The site considered here, on the FixH protein of Siphonobacter aquaeclarae, poses a mixed chemical problem. Its strands and adjoining loops place hydrophobic side chains among charged and polar ones, so a binder must cover nonpolar surface without stranding groups that need hydrogen bonds.

The target sequence is: MSRRYLKRVMNYLPHQHTLTIALPTALKKGELVCHHLTQKYQDFKVSLARVPNSLVRLTTEHMASGRWLVQVFWTDGDREYFLEEELMIRG

The starting binder, a nanobody, is: QVQLVESGGGSAQPGGSLRLSCAVSGSISNAAAIGWFRQAPGKQRELVARIAILPGTINYADSVKGRFTISRDNGWNTVYLQSNSLKPEDSAVYYCNVRNRVETPEEPFDYWGQGTQVTVSS

This is the structural model for those sequences.
Amino acid sequence: MSRRYLKRVMNYLPHQHTLTIALPTALKKGELVCHHLTQKYQDFKVSLARVPNSLVRLTTEHMASGRWLVQVFWTDGDREYFLEEELMIRG
Amino acid sequence: QVQLVESGGGSAQPGGSLRLSCAVSGSISNAAAIGWFRQAPGKQRELVARIAILPGTINYADSVKGRFTISRDNGWNTVYLQSNSLKPEDSAVYYCNVRNRVETPEEPFDYWGQGTQVTVSS
Repeated sequence: MSRRYLKRVMNYLPHQHTLTIALPTALKKGELVCHHLTQKYQDFKVSLARVPNSLVRLTTEHMASGRWLVQVFWTDGDREYFLEEELMIRG
Repeated sequence: QVQLVESGGGSAQPGGSLRLSCAVSGSISNAAAIGWFRQAPGKQRELVARIAILPGTINYADSVKGRFTISRDNGWNTVYLQSNSLKPEDSAVYYCNVRNRVETPEEPFDYWGQGTQVTVSS
């Protein structure tokens, strides 16, 4: 599994309260999982379907400040993929 | 897909009360917040009250604080706006809104109901 050598695919825009996630492949089906690293009750997940342009935009407007682990699990219909990144969310 | 249907609007006298309901159907697994906006003729749509699903934080517009109360059932099947001490300036179409966590080609950031009219006589 080659997830470690991909360059950053997530771009956090604090002023727009947006995290942009540019997947390396199309997404037919998947899941976004967000873990707050010190307050686990903040954790959430979102089912994803049919993102052919490979772009997912996440609002951070309602995410608590602090360190988060953002994970994406997905398939393009043939293979399964995974990526993750730690982020500091400003709230 | 999410569908939102508002009800409970109508006419009220100043100082009166109305209870608005929003029936929420479909999956809200992508929802970050659910709430109420309103739009009076010639004005922009404005936030009235909103509950963030996690951690449950509630926000009110300054103009309704102390008079309006947002609530919901345990399953998020219905979200309510109890509107007390109504004033003529509260007259507007009230819209239920779901703000999604994620936008994709298949899922917009916002779902809106068709709205319910609230009219407070002057």

Numbering runs sequentially along each chain and follows no antibody scheme. All structures and binding effects described here are computed, not measured. Each step mutates the binder and is compared with the baseline, the best design up to that point.

The first step, Glu103Pro in CDR3, is predicted to be severely harmful. The binder's Glu103 pairs with the target's Arg57 through both a backbone hydrogen bond and a salt bridge, whereas the variant cannot be placed reliably. Proline has no amide hydrogen and restricts the backbone, which may prevent this strand-like pairing. The baseline stands.

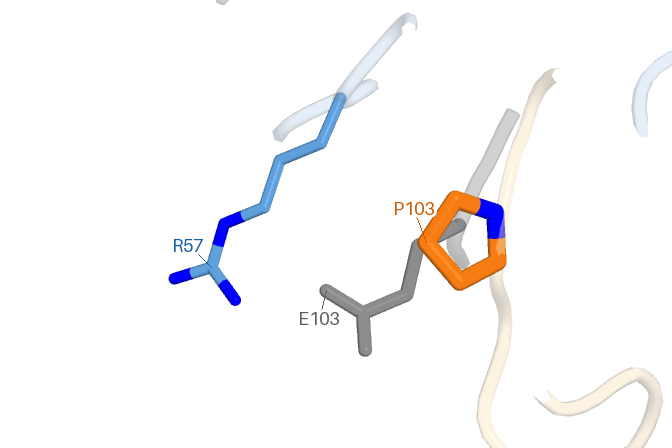
Glu103Pro is shown beside the target's Arg57, with the old side chain gray, the new one orange and target residues blue. The close-ups each come from a single predicted structure, whose polar contacts are dashed; the discussion ignores those that don't recur across predictions.

Combining Ala52Asp and Leu54Ile in CDR2 with Asn100Ala and Phe109Asn in CDR3 makes the modelled interface deteriorate sharply. In the baseline, Ala52 rests against the target's His62 and Phe109 against its Arg57 and Thr59, while Leu54 and Asn100 only graze the surface. No dependable binding mode remains. The mutations cannot be blamed individually, and all are discarded.

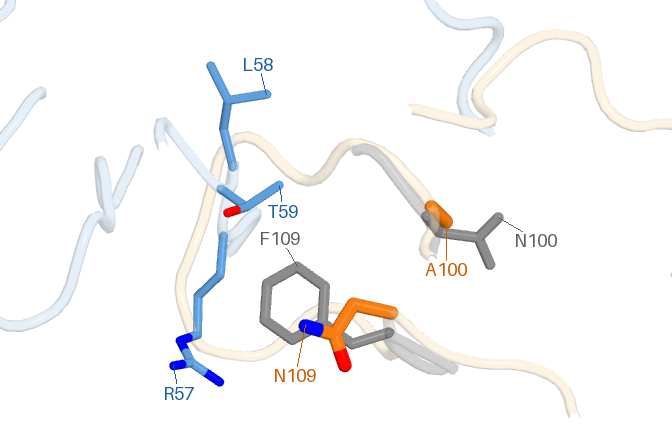
Phe109Asn and Asn100Ala are overlaid on the earlier design's pose, near the target's Arg57, Leu58 and Thr59.

Arg101Trp, in CDR3, is predicted to be beneficial. Arginine lies against the target's Phe44 and Val46 and forms a backbone hydrogen bond with Thr59. Tryptophan preserves these interactions and also reaches the target's Leu58, His62 and Met63, suggesting that a broad ring fills this largely hydrophobic patch better than a flexible, charged chain. Elsewhere, the binder's Asn30 gains a hydrogen bond to the backbone of the target's Ser47, and Ala52 eases away from His62. Trp101 enters the baseline.

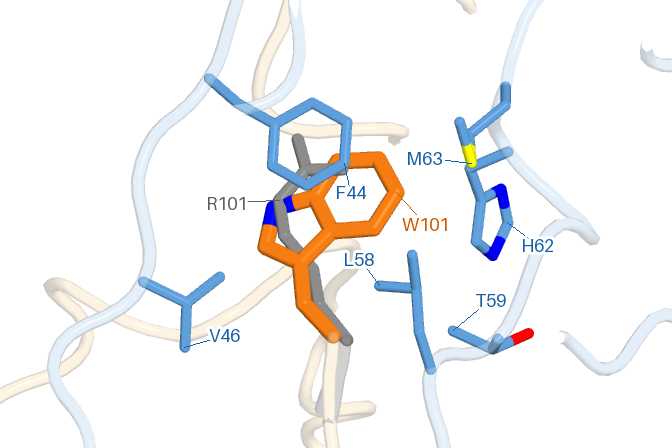
Arg101Trp is shown among the target's Phe44, Val46, Leu58, Thr59, His62 and Met63.

With Trp101Leu, the modelled interaction gets weaker. Leucine holds on to the target's Phe44, Val46 and Thr59 but falls short of Leu58, His62 and Met63. Hydrophobic character alone appears insufficient without the size to span the patch, and tryptophan is retained.

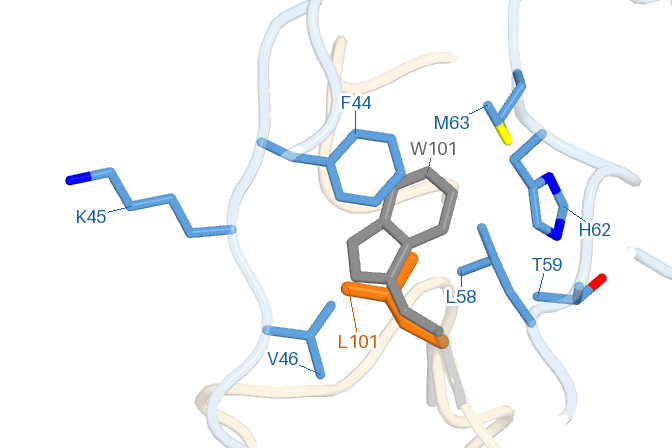
Trp101Leu is shown with target residues including Phe44, Val46, Leu58, His62 and Met63.

Pro105Ile, also in CDR3, is predicted to be strongly deleterious. Proline sits against the target's Val51 and Asn53, whereas isoleucine meets Pro52 instead. A bulkier side chain that branches close to the backbone may fit poorly against this target loop. The mutation is dropped.

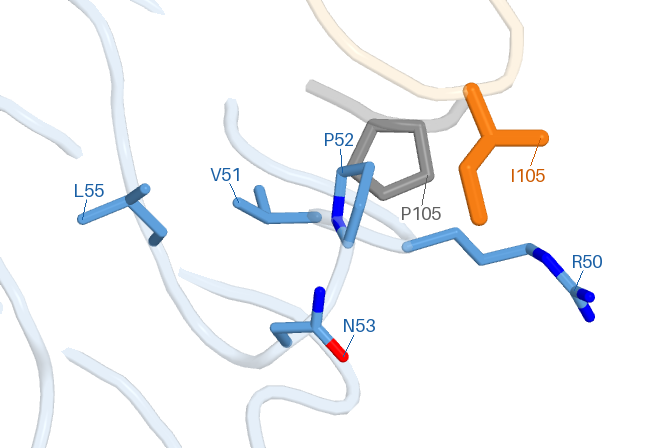
Pro105Ile is shown beside the target's Val51, Pro52 and Asn53.

The modelled interface deteriorates greatly with Pro105Thr. In place of proline's contacts with the target's Val51 and Asn53, the calculation offers no trustworthy arrangement. Threonine is polar but shares isoleucine's β-branch, so shape or backbone preference may matter more than polarity here. Proline stays.

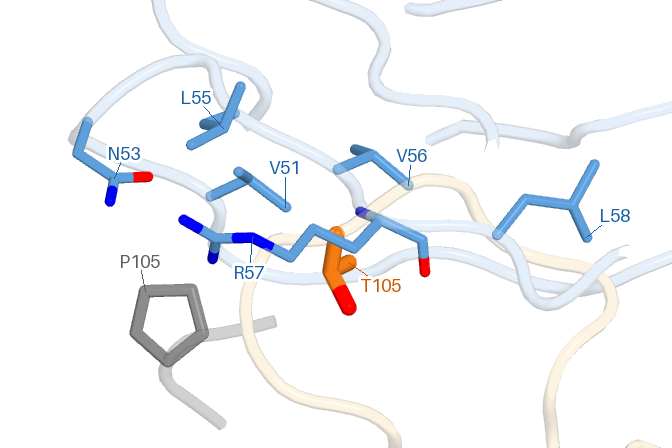
Pro105Thr is laid onto the earlier design's pose, near the target's Val51 and Asn53.

The next step joins Asn30His in CDR1 to Arg99Leu, Glu103Gln and Glu106Asp in CDR3, and is predicted to be harmful. His30 maintains the hydrogen bond to the target's Ser47, and Leu99 settles against its Thr59. Gln103 keeps the backbone pairing with the target's Arg57 but gives up the salt bridge, while the shorter Asp106 loses the salt bridge to the target's Arg50. These effects cannot be separated, and none of the mutations is kept.

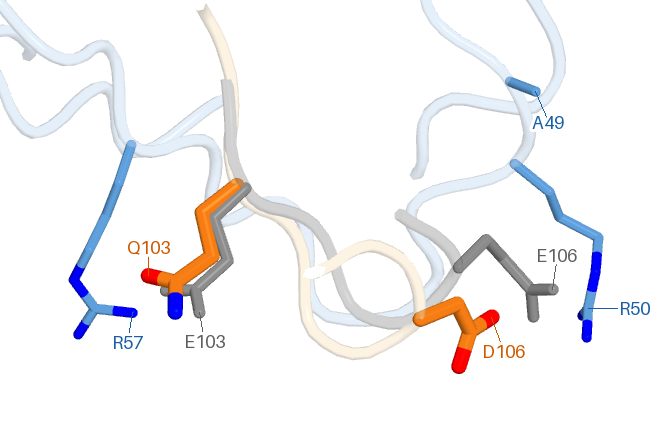
Glu103Gln and Glu106Asp are shown with the target's Ala49, Arg50 and Arg57.

Trp101Val makes the modelled interaction much weaker. Valine still touches the target's Phe44, Val46 and Leu58 and keeps the backbone bond to Thr59, but leaves His62 and Met63. The hydrogen bond from the binder's Asn30 to the target's Ser47 also disappears. As with leucine, the likely shortcoming is reach, and Trp101 remains.

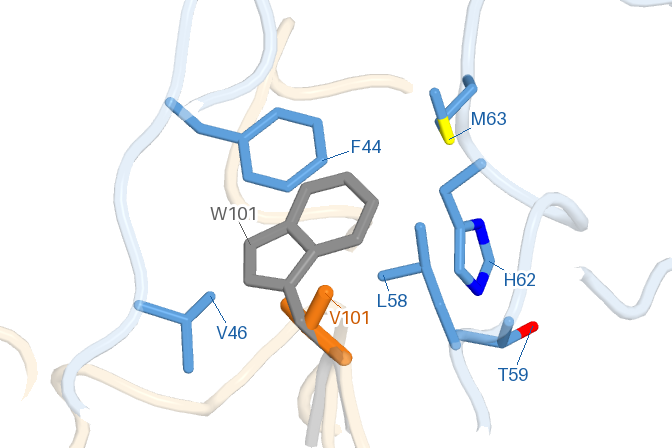
Trp101Val is shown with the target's Phe44, Val46, Leu58, Thr59, His62 and Met63.

Thr104Val, in CDR3, is predicted to be neutral. Replacing the hydroxyl with a methyl preserves contact with the target's Val51 and adds Val56, while the binder's Glu106 loses some packing with the target's Arg50. The hydroxyl seems dispensable, but the extra nonpolar contact brings no net benefit, so the baseline keeps threonine.

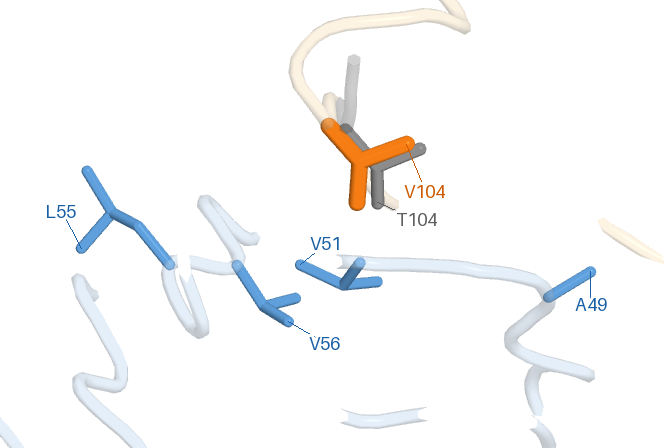
Thr104Val is shown near the target's Ala49, Val51, Leu55 and Val56.

Together, Ser29Ile in CDR1, Ala52Asp, Thr104Ser and Phe109Trp are predicted to be highly deleterious. Beforehand, Ser29 and Ala52 only brush the target, Thr104 touches its Val51, and Phe109 covers its Arg57, Leu58 and Thr59. Afterwards the binder's position is uncertain. A buried charge at 52 or an oversized ring at 109 could contribute, but neither is isolated. The set is rejected.

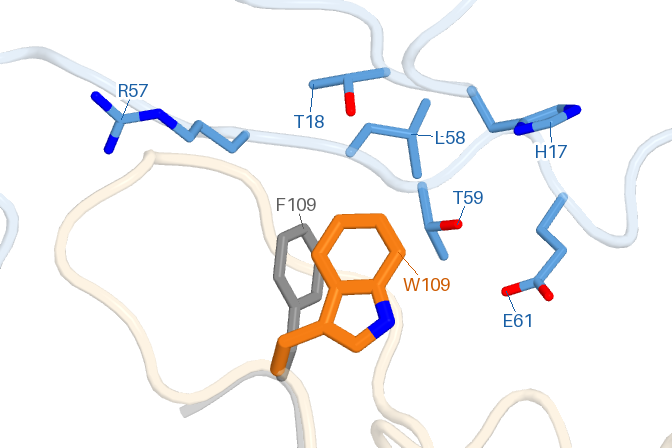
Phe109Trp is superimposed on the earlier design's pose, with target residues including Arg57, Leu58 and Thr59.

Glu103Ser improves the modelled interface. Serine keeps the backbone hydrogen bond to the target's Arg57 and forfeits the salt bridge, and no new contact accounts for the gain. The ion pair therefore seems unnecessary, consistent with proline having disturbed the backbone pairing. A small side chain may simply cost less to immobilize and desolvate. Ser103 joins Trp101 in the baseline.

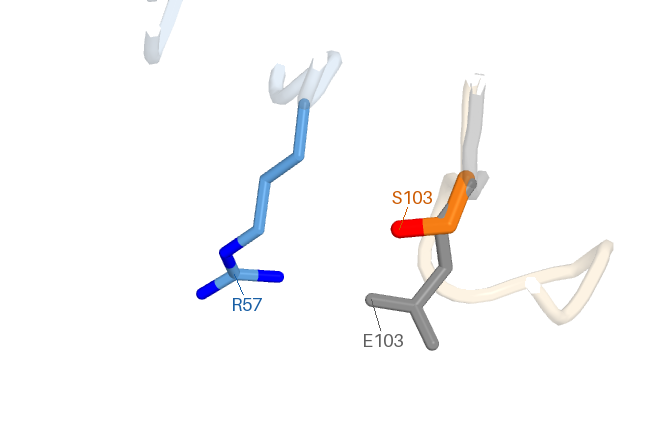
Glu103Ser is shown opposite the target's Arg57.

Ala32Gly, in CDR1, is predicted to be very harmful. Both residues make only marginal contact with the target's His62, so the contacts do not explain the size of the effect. Glycine may make the loop too flexible. Alanine is retained.

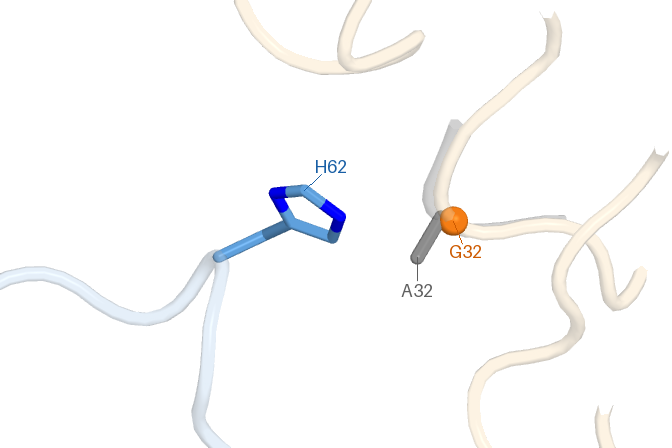
Ala32Gly is shown next to the target's His62.

Applied together, Asn30Gln, Ala52Ser, Pro55Lys and Pro105Ala make the modelled interaction stronger. Gln30 retains contact with the target's Val46 and the hydrogen bond to the Ser47 backbone. Ser52 adds a hydrogen bond to the target's His62, and Lys55 in CDR2 reaches His62 and Ala64, where proline had no stable partner. Ala105 largely withdraws from the target's Asn53, so proline is not indispensable there, at least in this combination. The binder's Leu54 now meets the target's Phe44, and Ser103 gains a further hydrogen bond to Arg57. No single mutation can be credited, and all four enter the baseline.

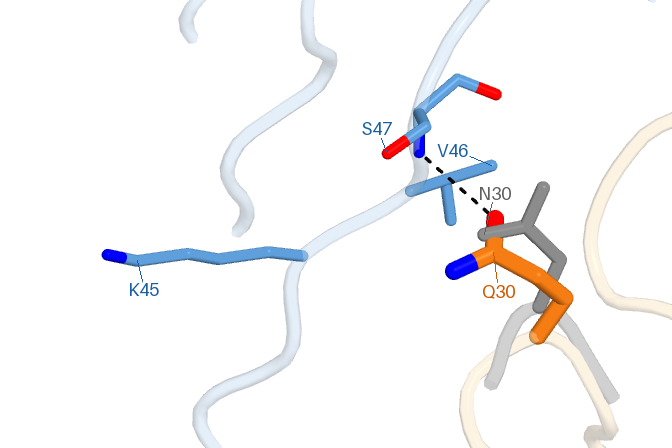
Asn30Gln is shown beside the target's Lys45, Val46 and Ser47.

Lys55Asn is predicted to be harmless, though it offers no advantage. Asparagine leaves the target's His62 and Ala64 and merely skims Gln42, and the binder's Ser103 loses its additional bond to Arg57. Lysine's charge and contacts thus seem unlikely to explain the preceding gain. The baseline keeps Lys55.

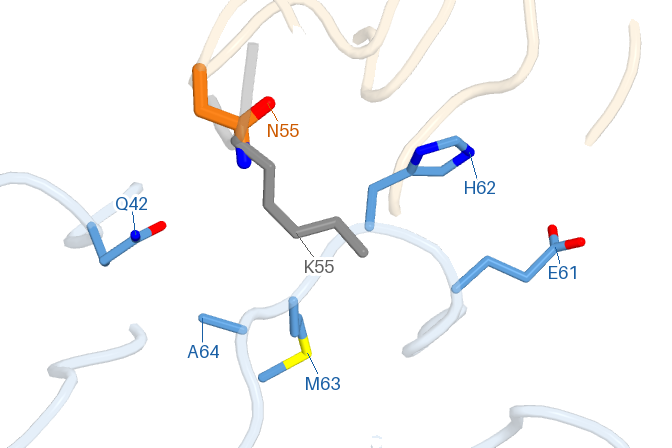
Lys55Asn is shown near the target's Gln42, His62 and Ala64.

The modelled interface deteriorates with Gln30Leu. Leucine's side chain cannot form hydrogen bonds, and both the link to the target's Ser47 backbone and the close fit against Val46 are lost. The binder's Ser52 and Lys55 also disengage from the target's His62. Asparagine, histidine and glutamine can each bond to Ser47, suggesting that this position needs a polar group. Gln30 stays.

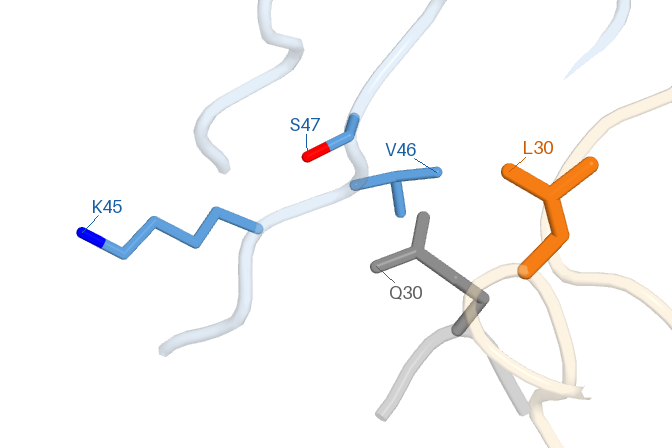
Gln30Leu is shown with the target's Lys45, Val46 and Ser47.

A step combining Ala33Gly in CDR1 with Asn100Gly, Ser103Thr and Phe109Met is predicted to be strongly deleterious. Gly33 loses most of alanine's contact with the target's His62, and position 100 remains peripheral. Thr103 keeps only the backbone bond to the target's Arg57, while Met109 fails to hold phenylalanine's place over Arg57, Leu58 and Thr59. Lost packing and the flexibility of the glycines could both contribute. The baseline is unchanged.

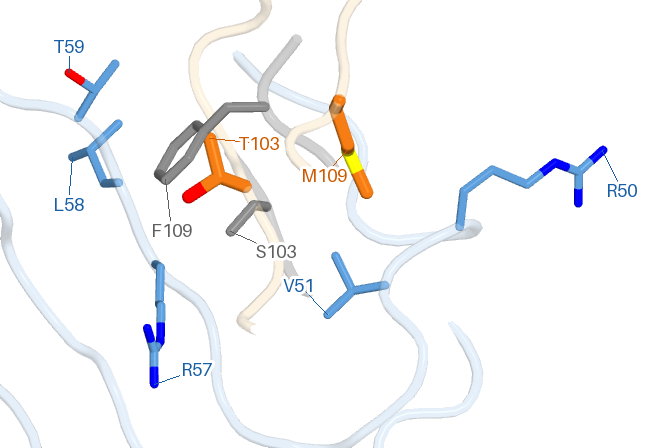
Phe109Met and Ser103Thr are shown with target residues including Arg57, Leu58 and Thr59.

With Phe109Ser alone, the modelled interaction becomes far weaker. The phenyl ring lies across the target's Arg57, Leu58 and Thr59, and with serine the complex has no well-defined geometry. A small hydroxyl side chain presumably cannot replace that flat nonpolar cover. Phenylalanine is kept.

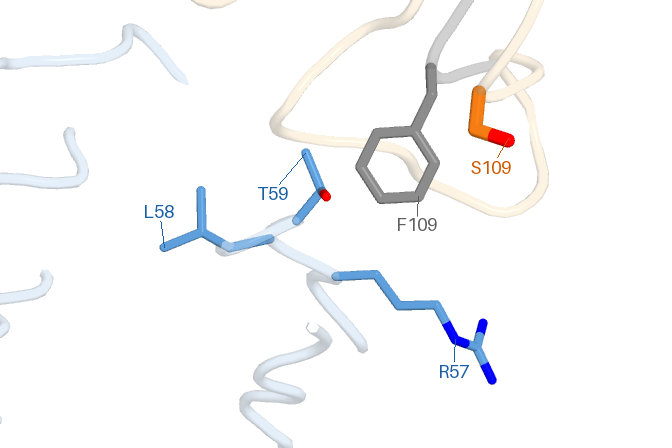
Phe109Ser is shown by the target's Arg57, Leu58 and Thr59.

Phe109Asn, now on its own, is predicted to be severely harmful. The ring's contacts with the same target strand again give way to an unreliable placement. Asparagine is planar at its tip but smaller and polar, which supports a need for hydrophobic area. This mutation may have sufficed to undermine the earlier combination containing it, and it is discarded.

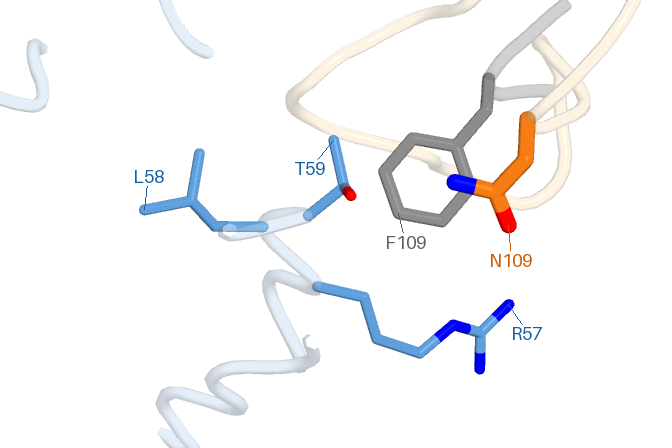
Phe109Asn is shown by the target's Arg57, Leu58 and Thr59.

The best design overall carries Asn30Gln, Ala52Ser, Pro55Lys, Arg101Trp, Glu103Ser and Pro105Ala. It is predicted to be far better than the starting nanobody, and its interface is modelled with confidence.

Its sequence is: QVQLVESGGGSAQPGGSLRLSCAVSGSISQAAAIGWFRQAPGKQRELVARISILKGTINYADSVKGRFTISRDNGWNTVYLQSNSLKPEDSAVYYCNVRNWVSTAEEPFDYWGQGTQVTVSS

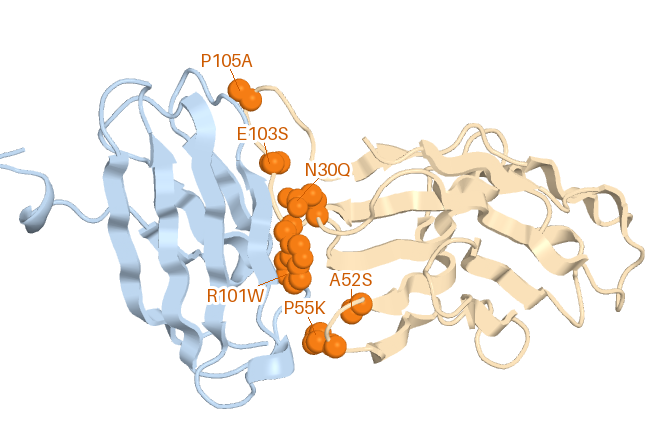
The whole final complex is shown with the target pale blue, the binder pale orange and side chains that differ from the start as orange spheres.

The predictions favor a binder whose CDR3 pairs with the target's backbone at Arg57 and Thr59 and covers the neighboring nonpolar surface. Binder position 101 is best served by a large aromatic side chain spanning the target's Phe44, Val46, Leu58, His62 and Met63, with Val102 alongside. Position 109 favors phenylalanine over the target's Arg57 to Thr59, and position 103 favors serine, with no need for a salt bridge. At the margins, the models favor a polar side chain at 30 for the target's Ser47 backbone and alanine at 32. The best design also surrounds the target's His62 with Ala33 and Ser52, and pairs its own Arg50 and Arg99 with the target's Glu61, although these are not tested singly. Position 55 accepts lysine or asparagine, and 104 accepts threonine or valine. The predictions argue against proline at 103, smaller aliphatic residues at 101, small polar residues at 109, β-branched residues at 105, leucine at 30 and glycine at 32.